# A nanobody against a phage terminase small subunit

The target was the P27 family phage terminase small subunit from Ezakiella coagulans, and the binder was a nanobody (VHH) of 126 residues. All structures and binding outcomes described here were predicted by computer, not measured.

Target sequence: MGYKLTKDEVQKQKQLKEDLTNELISQGKDKSYYFDLVNQYCEMFAICRALIADIKERGVSIAWANGEKQKGYKKNDSIAEFNKTNMQMLKILNELGLRGANIEVDNKNEVGSLL

Starting design: QVQLVESGGGPVEAGGSLRLSCAASGRTDDIDAMAWFRQAPGKEREFLSVLVLSSGTQSIADSVKGRFTMSRDPAKITVYLQMNGLKPEDTAVYYCAALDLDSYFNLLSAESYDDWGQGTQVTVSS

In silico complex, binder last:
């Protein structure tokens, strides 16, 4: 896909990587498995930004035609894909021990704001 | 285009101490973490420690925990490895490495580090 993260989004993605990495180290979770999950989470962040950009550009309802006699509107497929990707991101946070509860993560506001 | 220069190695008797330094120069604005590895003859490079430059957060390998301490100079991109209670099995070439978090990373894996020093020899005698 041709979507490129904005400069602000690149900076947020990098800050998220650092925050998650620092929290993993502070919790004694500095292991390859957890670093893999951080990498996956940050890739899904970029996917979510691309899906949101598509929804903003094409809207939630997209004109549909099948020949001249069948016309209407359908949901933008990016909405469903965004929901699936966002749900997987929440599962990764849960696996890291950093899900939406604010008690165990010093940078909760930044992680929560990405969702 | 990043140059990493290690110093402080050399011969030392068992039980002794050494302090290694690694100075980074060149295009250092992309360095997110710096690490120490070592490689004994006939073995693969072994992770020792890593420091995330922005936060100072550190990880240190269990094999050297309690004996080795990593630190940084806050005024420049220089990291240190203080090695105490040295043993003959600590004999190795010690490497400094630098990592950019922009791509896939594993802080414990040598493969994630883009820039390496030439290494400094530490030889611990009985």
């Amino acid at each position: 896909m041709g979507y490129k993260l904005t400069k602000d989004e690149v900076q947020k993605q990098k800050q998220l990587k650092e925050d998650l990495t620092n929290e993993l180290i502070s919790q004694g979770k500095d292991k390859s498995y957890y670093f893999d999950l951080v990498n996956q989470y940050c890739e899904m962040f970029a996917i979510c930004r691309a899906l949101i950009a598509d929804i903003k550009e094409r809207g939630v309802s997209i004109a549909w035609a099948n020949g001249e006699k069948q016309k209407g509107y359908k949901k933008n497929d990016s909405i469903a894909e965004f929901n699936k990707t966002n749900m997987q991101m929440l599962k990764i946070l849960n696996e890291l021990g950093l899900r939406g509860a604010n008690i165990e993560v010093d940078n909760k506001n930044e992680v929560g704001s990405l969702l | 285009q990043v140059q990493l220069v290690e110093s402080g190695g050399g011969p030392v008797e068992a039980g002794g101490s050494l302090r290694l330094s690694c100075a980074a120069s060149g295009r250092t604005d992309d360095i997110d973490a710096m690490a120490w590895f070592r490689q004994a003859p006939g073995k693969e490079r072994e992770f020792l420690s890593v420091l995330v430059l922005s936060s100072g957060t550190q990880s240190i390998a269990d094999s050297v925990k309690g004996r080795f301490t990593m630190s940084r100079d806050p005024a420049k991109i220089t990291v240190y490895l203080q090695m105490n209670g040295l043993k003959p099995e600590d004999t190795a070439v010690y490497y400094c490495a630098a990592l950019d978090l922009d791509s896939y990373f594993n802080l414990l894996s040598a493969e994630s580090y883009d820039d390496w020093g030439q290494g400094t020899q530490v030889t611990v005698s009985s």

Residues are numbered sequentially along each chain, not by an antibody scheme. The starting design sat on a largely helical surface running from target K14 to N39. From CDR3, the backbone of L101, D102 and S103 hydrogen-bonded to target K17, while F105 lay against target K17, F35, V38 and N39. Binder Y104 and N106 hydrogen-bonded to target D36 and S32, respectively, and binder L107 and L108 met target F35.

In CDR2, S54, S55 and S59 hydrogen-bonded to target E18, N22 and D30, in that order, and T57 rested on target N22 and I25. CDR1 supplied a salt bridge from D32 to target K14. Each step was built on, and compared with, the best design so far, called the reference.

1. The N106->D variant's predicted grip on the target was tighter than before. Like the asparagine, the aspartate in CDR3 lay against target S32 and hydrogen-bonded to it. A carboxylate is a stronger acceptor than an amide of similar shape, which may have improved an existing bond. The variant became the reference.

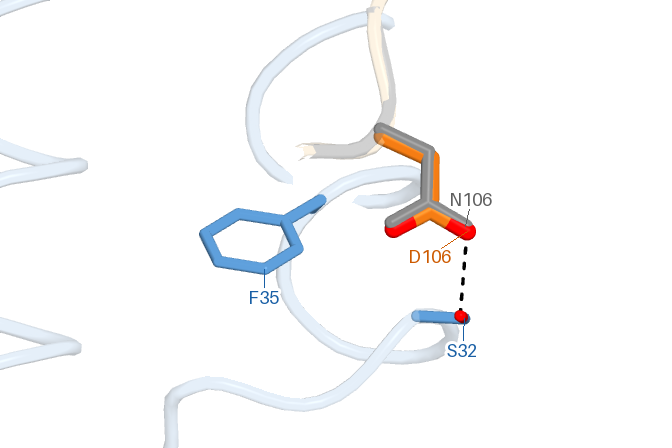
N106->D beside target S32 and F35, with the old side chain in gray, the new one in orange and target residues in blue. Each close-up shows one of several predicted models, with close polar atoms joined by dashes; the description keeps to bonds found in a majority of the models.

2. When D32->S was introduced, the modelled complex was about as tight as before. The CDR1 salt bridge to target K14 gave way to a glancing contact, and binder T57 came off target N22. The ion pair apparently brought little net benefit, perhaps because the aspartate had also been near the like charge of target E18 in the starting design. The reference was unchanged.

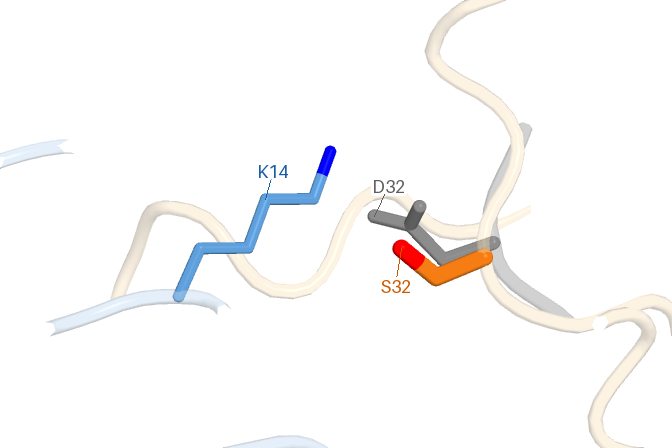
D32->S beside target K14.

3. With S103->I, the binder was predicted to bind more weakly than the reference. This CDR3 position lost its backbone hydrogen bond to target K17, and the isoleucine only brushed target K17 and N39. Binder D102 gained a backbone bond to the same lysine, suggesting that the new side chain had shifted the loop into a less favorable fit. Serine was kept.

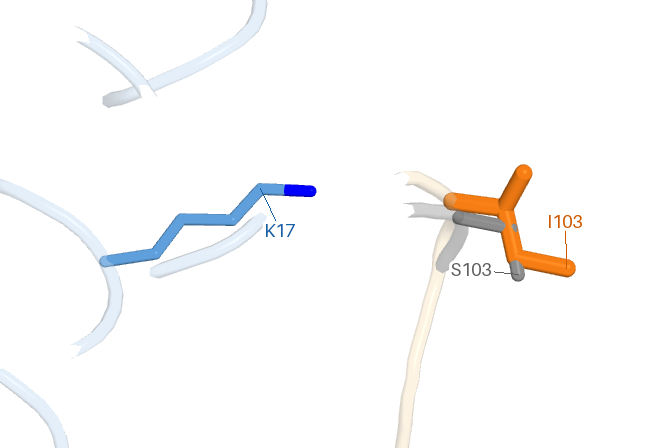
S103->I beside target K17.

4. The Y104->E variant's computed grip was essentially unchanged. The CDR3 tyrosine had hydrogen-bonded to target D36 and leaned on target D36 and N39, whereas glutamate kept only the N39 contact. Neither the ring nor its hydrogen bond seemed essential, but the substitution was not adopted.

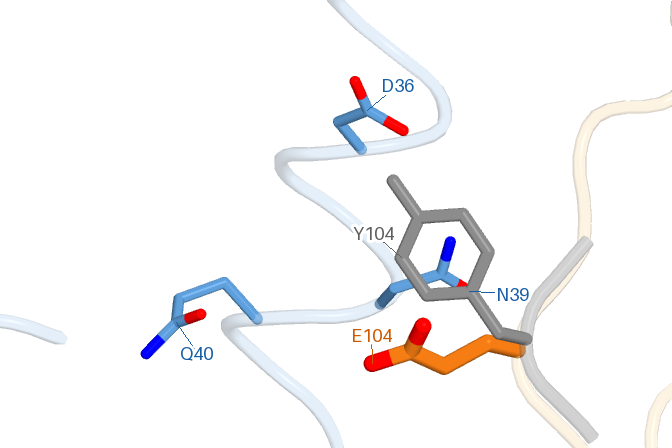
Y104->E near target D36, N39 and Q40.

5. When T57->Q + S59->R + L101->W were introduced, the predicted complex was far weaker. In CDR2, Q57 still met target N22 and I25, and R59 formed a salt bridge with target D30. In CDR3, W101 kept the leucine's contacts and extended to target K14 and T21, while L108 lost target K31. The larger side chains may together have disturbed the seating of the binder despite their added contacts, though none could be blamed individually. All were discarded.

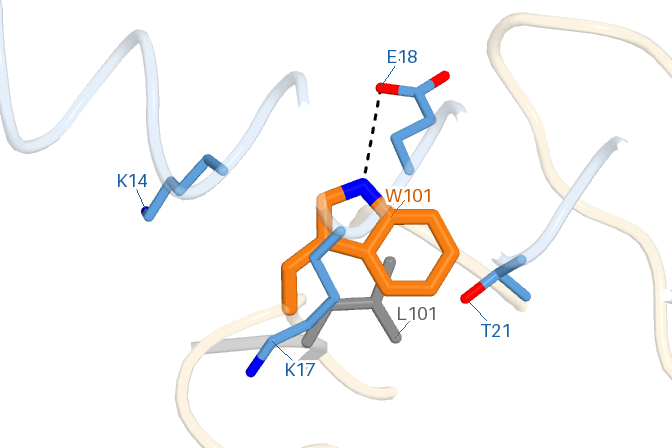
L101->W against target K14, K17, E18 and T21.

6. With D106->N + L107->V, the binder was predicted to bind far more weakly, and no reliable bound arrangement emerged. In the reference, binder D106 had bonded to target S32 and binder L107 had rested on target F35. The first substitution undid step 1, and the shorter valine may have reached the aromatic ring poorly, but their shares of the loss were not separated. The reference stood.

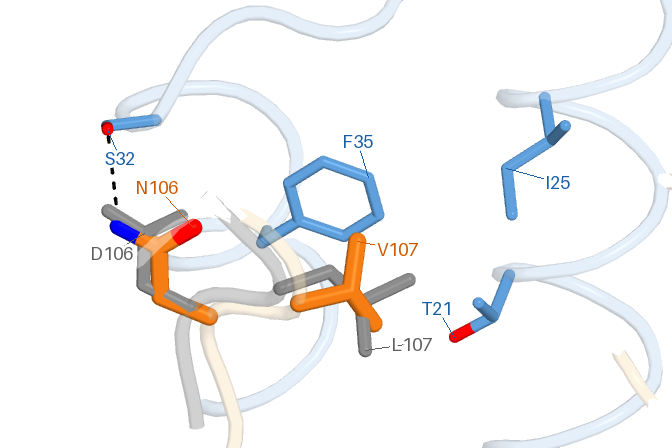
D106->N + L107->V with target T21, I25, S32 and F35.

7. The Y104->K variant's predicted grip was looser than before. Lysine retained contact with target N39 and gave up the tyrosine's interactions with target D36. Glutamate had done the same without penalty, so the contacts did not explain the loss. A positive charge near an acidic target residue was evidently no guarantee of improvement, and tyrosine stayed.

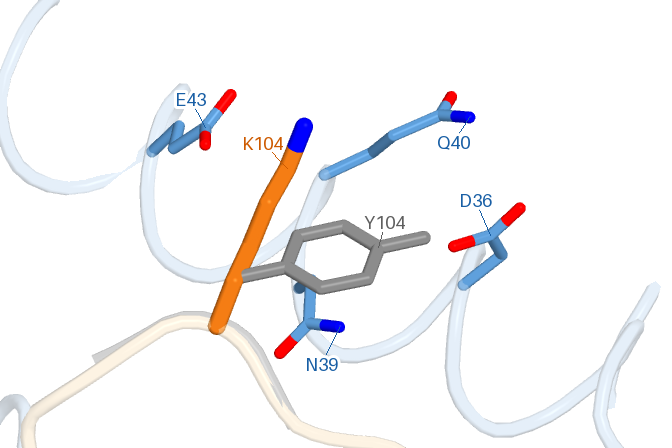
Y104->K near target D36, N39, Q40 and E43.

8. When Y104->F was introduced, the modelled complex was about as tight as the reference. Without its hydroxyl, the ring no longer bonded to target D36 and instead lay against target N39 and E43. This supported the inference that the hydrogen bond was dispensable. The substitution was not carried forward.

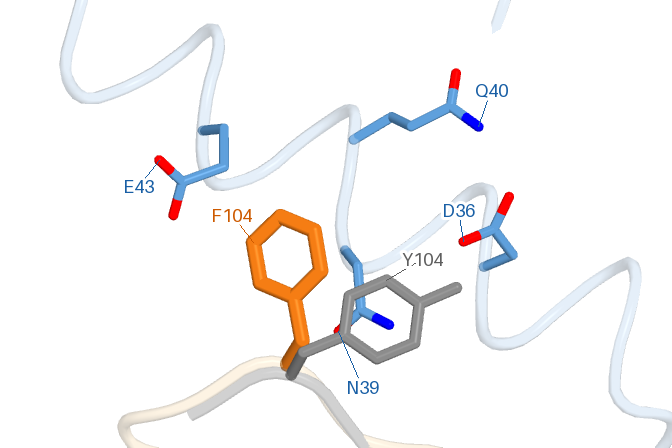
Y104->F near target D36, N39, Q40 and E43.

9. With S59->A, the binder was expected to bind about as strongly as the reference. Alanine remained against target D30 but could not donate the serine's hydrogen bond, and binder D102 gained a backbone bond to target K17. Surface hydrogen bonds compete with water, which may be why this one was little missed. The reference kept its serine.

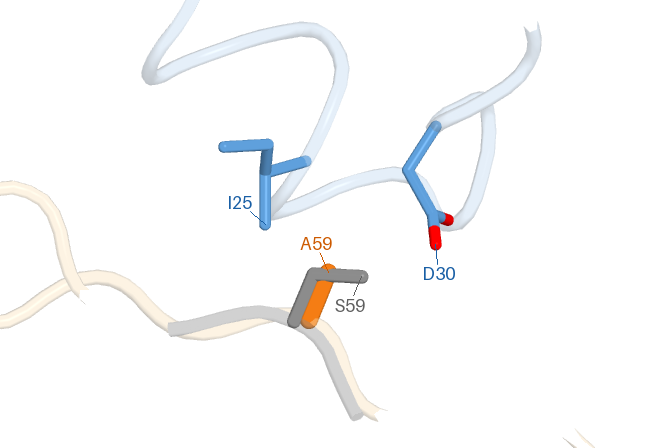
S59->A beside target I25 and D30.

10. The S54->Y + S103->R + Y104->G variant's computed grip was far looser, and its placement on the target was uncertain. The original residues had hydrogen-bonded to target E18, K17 and D36, respectively. Tyrosine may have crowded the CDR2 contact, or glycine may have made CDR3 too flexible, but neither explanation was tested alone. The set was dropped.

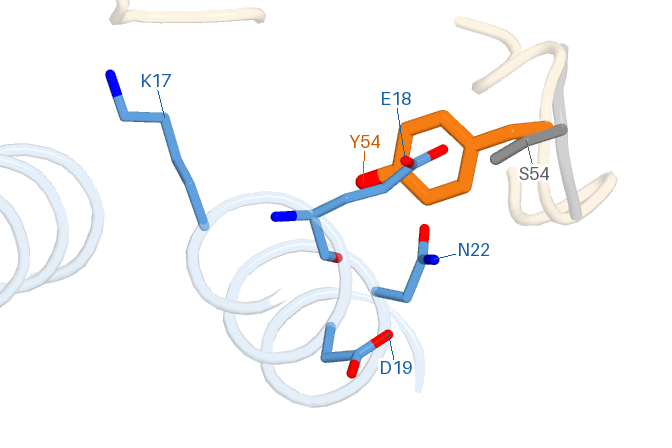
S54->Y, with the variant laid onto the reference's pose, near target K17, E18, D19 and N22.

11. When S103->P + L107->I were introduced, the predicted complex was weaker. Binder I107 still met target F35, but P103 only grazed target K17. As in step 3, position 103 lost its backbone hydrogen bond to that lysine while binder D102 gained one. Proline's constrained backbone offered a plausible cause, although the altered branching at 107 could also have mattered. Neither substitution was kept.

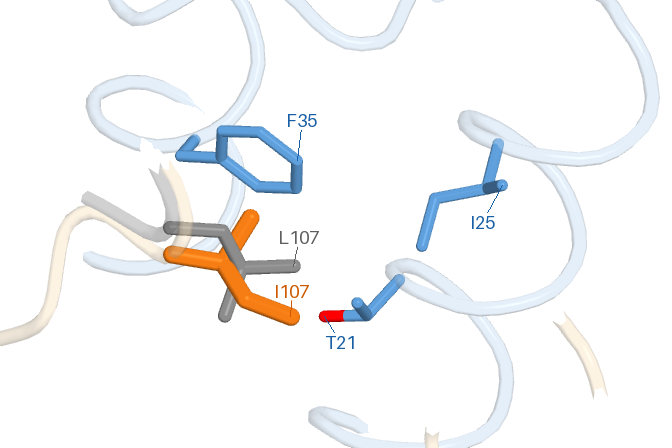
L107->I beside target T21, I25 and F35.

12. With V52->I + S103->R, the binder was predicted to bind more strongly than the reference. In CDR2, valine had scarcely reached target N22 and I25, whereas the longer isoleucine settled against I25. Binder R103 preserved the backbone bond to target K17, and binder D102 gained packing against target K14. Better hydrophobic contact was a reasonable explanation, but arginine may have contributed too. This variant became the reference.

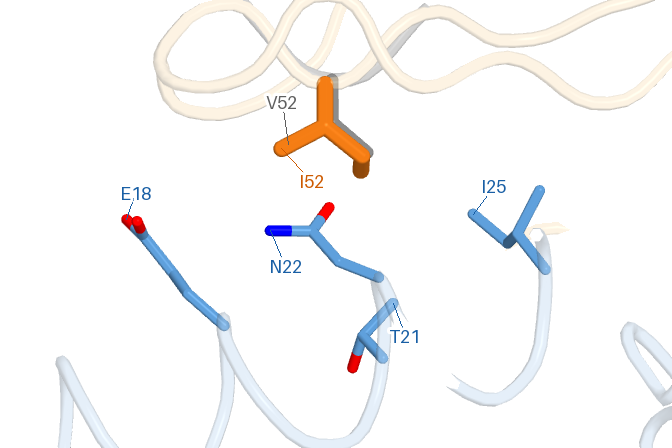
V52->I near target E18, T21, N22 and I25.

13. The I52->L + S59->I variant's modelled grip was neither clearly tighter nor looser. Leucine lost the close fit to target I25, and binder T57 lost target N22. Meanwhile, I59 gave up the serine's hydrogen bond but lay against target I25, D30 and F35. Nonpolar contact gained at one position may have offset that lost at the other. The reference was retained.

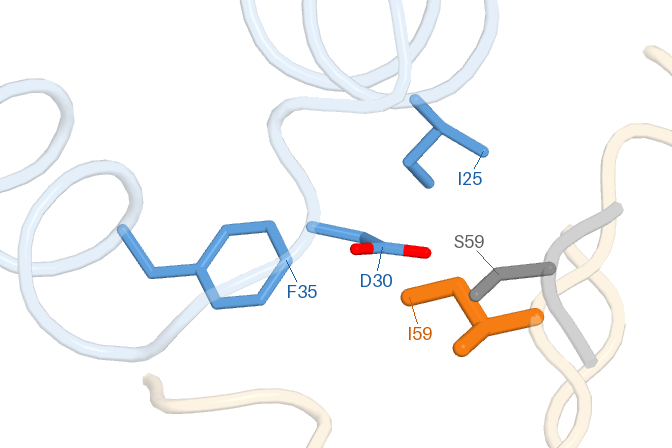
S59->I against target I25, D30 and F35.

14. When I52->F + Y104->I + F105->P were introduced, the predicted complex was far weaker and had no dependable geometry. Binder I52 had met target I25, and Y104 had met target N39. Binder F105 had spanned target K17, T21, F35, V38 and N39, with a backbone bond to the last. Proline would remove that broad aromatic surface and restrict the backbone, making it a likely but unproven cause. The set was rejected.

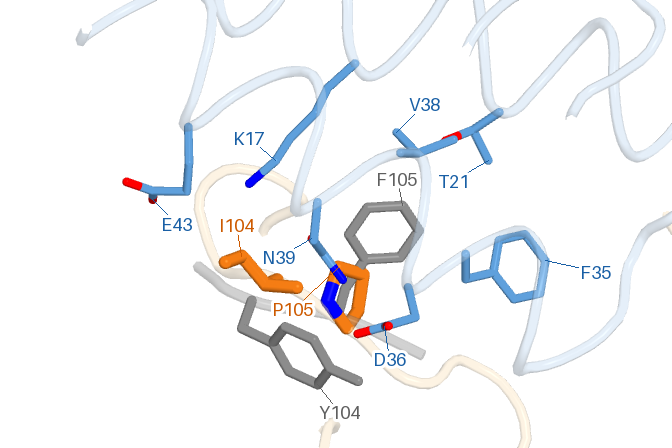
F105->P + Y104->I, with the variant laid onto the reference's pose, near target K17, T21, F35, D36, V38, N39 and E43.

15. With Q58->T + D102->S + R103->V, predicted binding was about as strong as that of the reference. Binder position 58 remained at the fringe of target I25, and S102 lost the aspartate's contact with target K14, only skimming target K17. V103 kept the backbone bond to that residue, so branching alone seemed not to explain the isoleucine result in step 3. None of these substitutions was adopted.

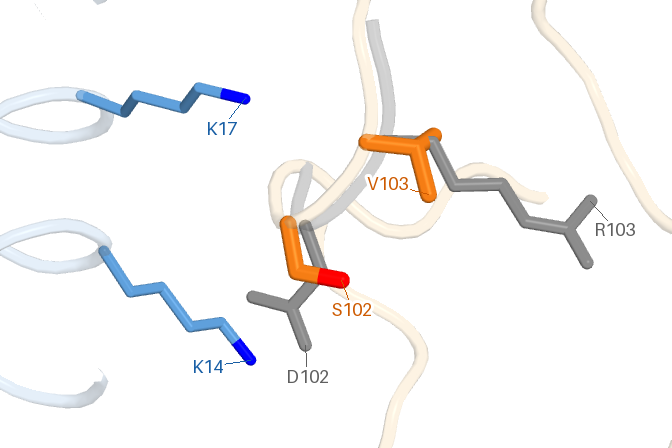
R103->V + D102->S beside target K14 and K17.

16. The S54->G + T57->L + R103->M variant's computed grip was much as before. Glycine lost the hydrogen bond to target E18 and made no lasting contact, while leucine took over the threonine's place on target N22 and I25. Methionine maintained the backbone bond to target K17, again suggesting that the main chain mattered more at 103 than any particular side chain. The reference stayed as it was.

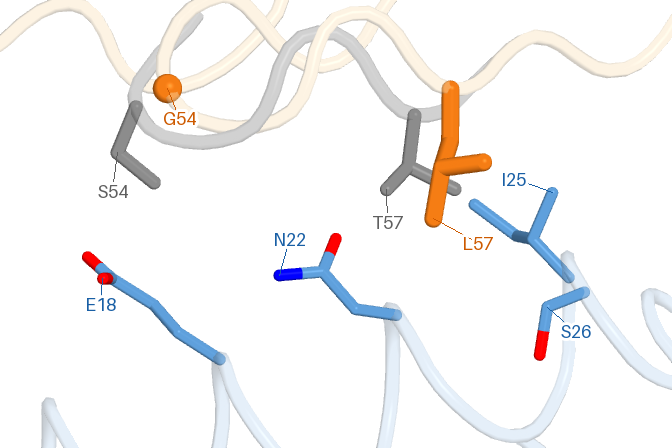
T57->L + S54->G near target E18, N22, I25 and S26.

17. When S54->N + Q58->I + D100->S were introduced, the modelled complex was tighter. Binder N54 kept the hydrogen bond to target E18 and also rested against that residue, while I58 stayed marginal to target I25. In CDR3, position 100 lost its faint contact with target K14, and D102 ceased to pack against that lysine. The asparagine's closer fit may have helped, as might reduced negative charge on a binder facing target E18, but neither effect was isolated. All three substitutions entered the reference.

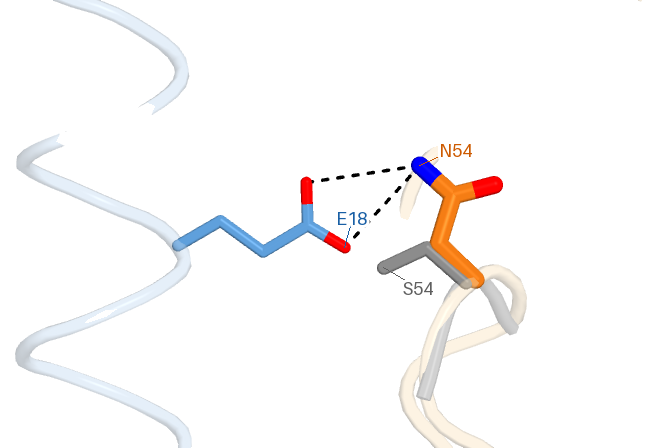
S54->N beside target E18.

18. With N54->W + L101->I, the binder was predicted to bind more weakly than the reference. Tryptophan spread over target E18, T21 and N22, hydrogen-bonding to N22 in place of E18. Binder I101 retained the backbone bond to target K17, but its packing moved from target E18 to K14 and K17. Elsewhere, binder I52 and Y104 lost packing on target E18 and D36, respectively, and T57 lost its hydrogen bond to target N22. Local gains seemed to have cost the wider fit, and the pair was not kept.

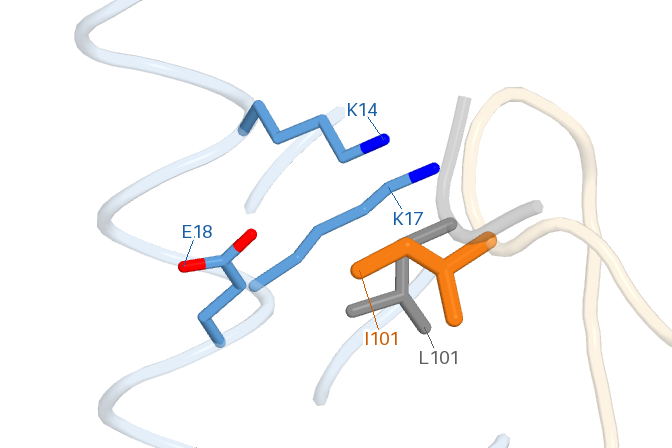
L101->I beside target K14, K17 and E18.

The best design was the one from step 17, which carried V52->I + S54->N + Q58->I + D100->S + S103->R + N106->D. It was predicted to bind far more strongly than the starting design, with moderate confidence in the modelled interface.

Final design: QVQLVESGGGPVEAGGSLRLSCAASGRTDDIDAMAWFRQAPGKEREFLSVLILNSGTISIADSVKGRFTMSRDPAKITVYLQMNGLKPEDTAVYYCAALSLDRYFDLLSAESYDDWGQGTQVTVSS

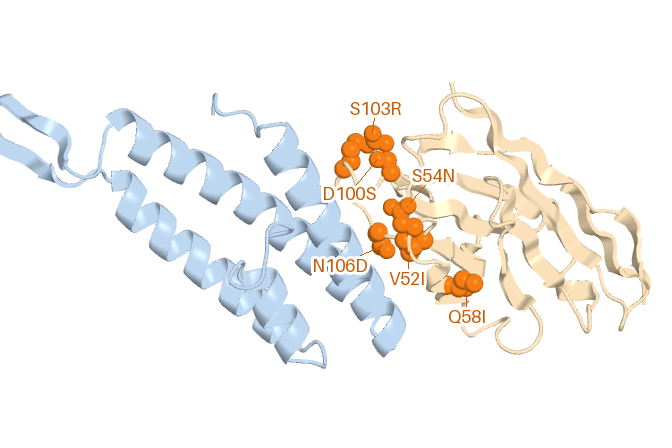
The whole final complex, with the target in pale blue, the binder in pale orange and side chains that differ from the start as orange spheres.

Against this target, the predictions favored a CDR3 with aromatic F105 across target K17, T21, F35, V38 and N39, supported by leucines at 101, 107 and 108 on target E18, F35 and K31. They favored aspartate at binder 106 facing target S32, the only gain traced to a single substitution. At binder 103, serine, arginine, valine and methionine all allowed the backbone bond to target K17. In CDR2, the favored combination placed isoleucine at 52 against target I25 and modest polar side chains at 54, 55 and 57 along target E18 and N22.

The salt bridge from binder D32 and the hydrogen bonds from S59 and Y104 each appeared dispensable. The predictions disfavored isoleucine at 103 and lysine at 104. They also disfavored combinations that put proline or glycine into 103 to 105, shortened 107, or placed large aromatic residues at 52, 54 or 101, even where the added bulk made new contacts.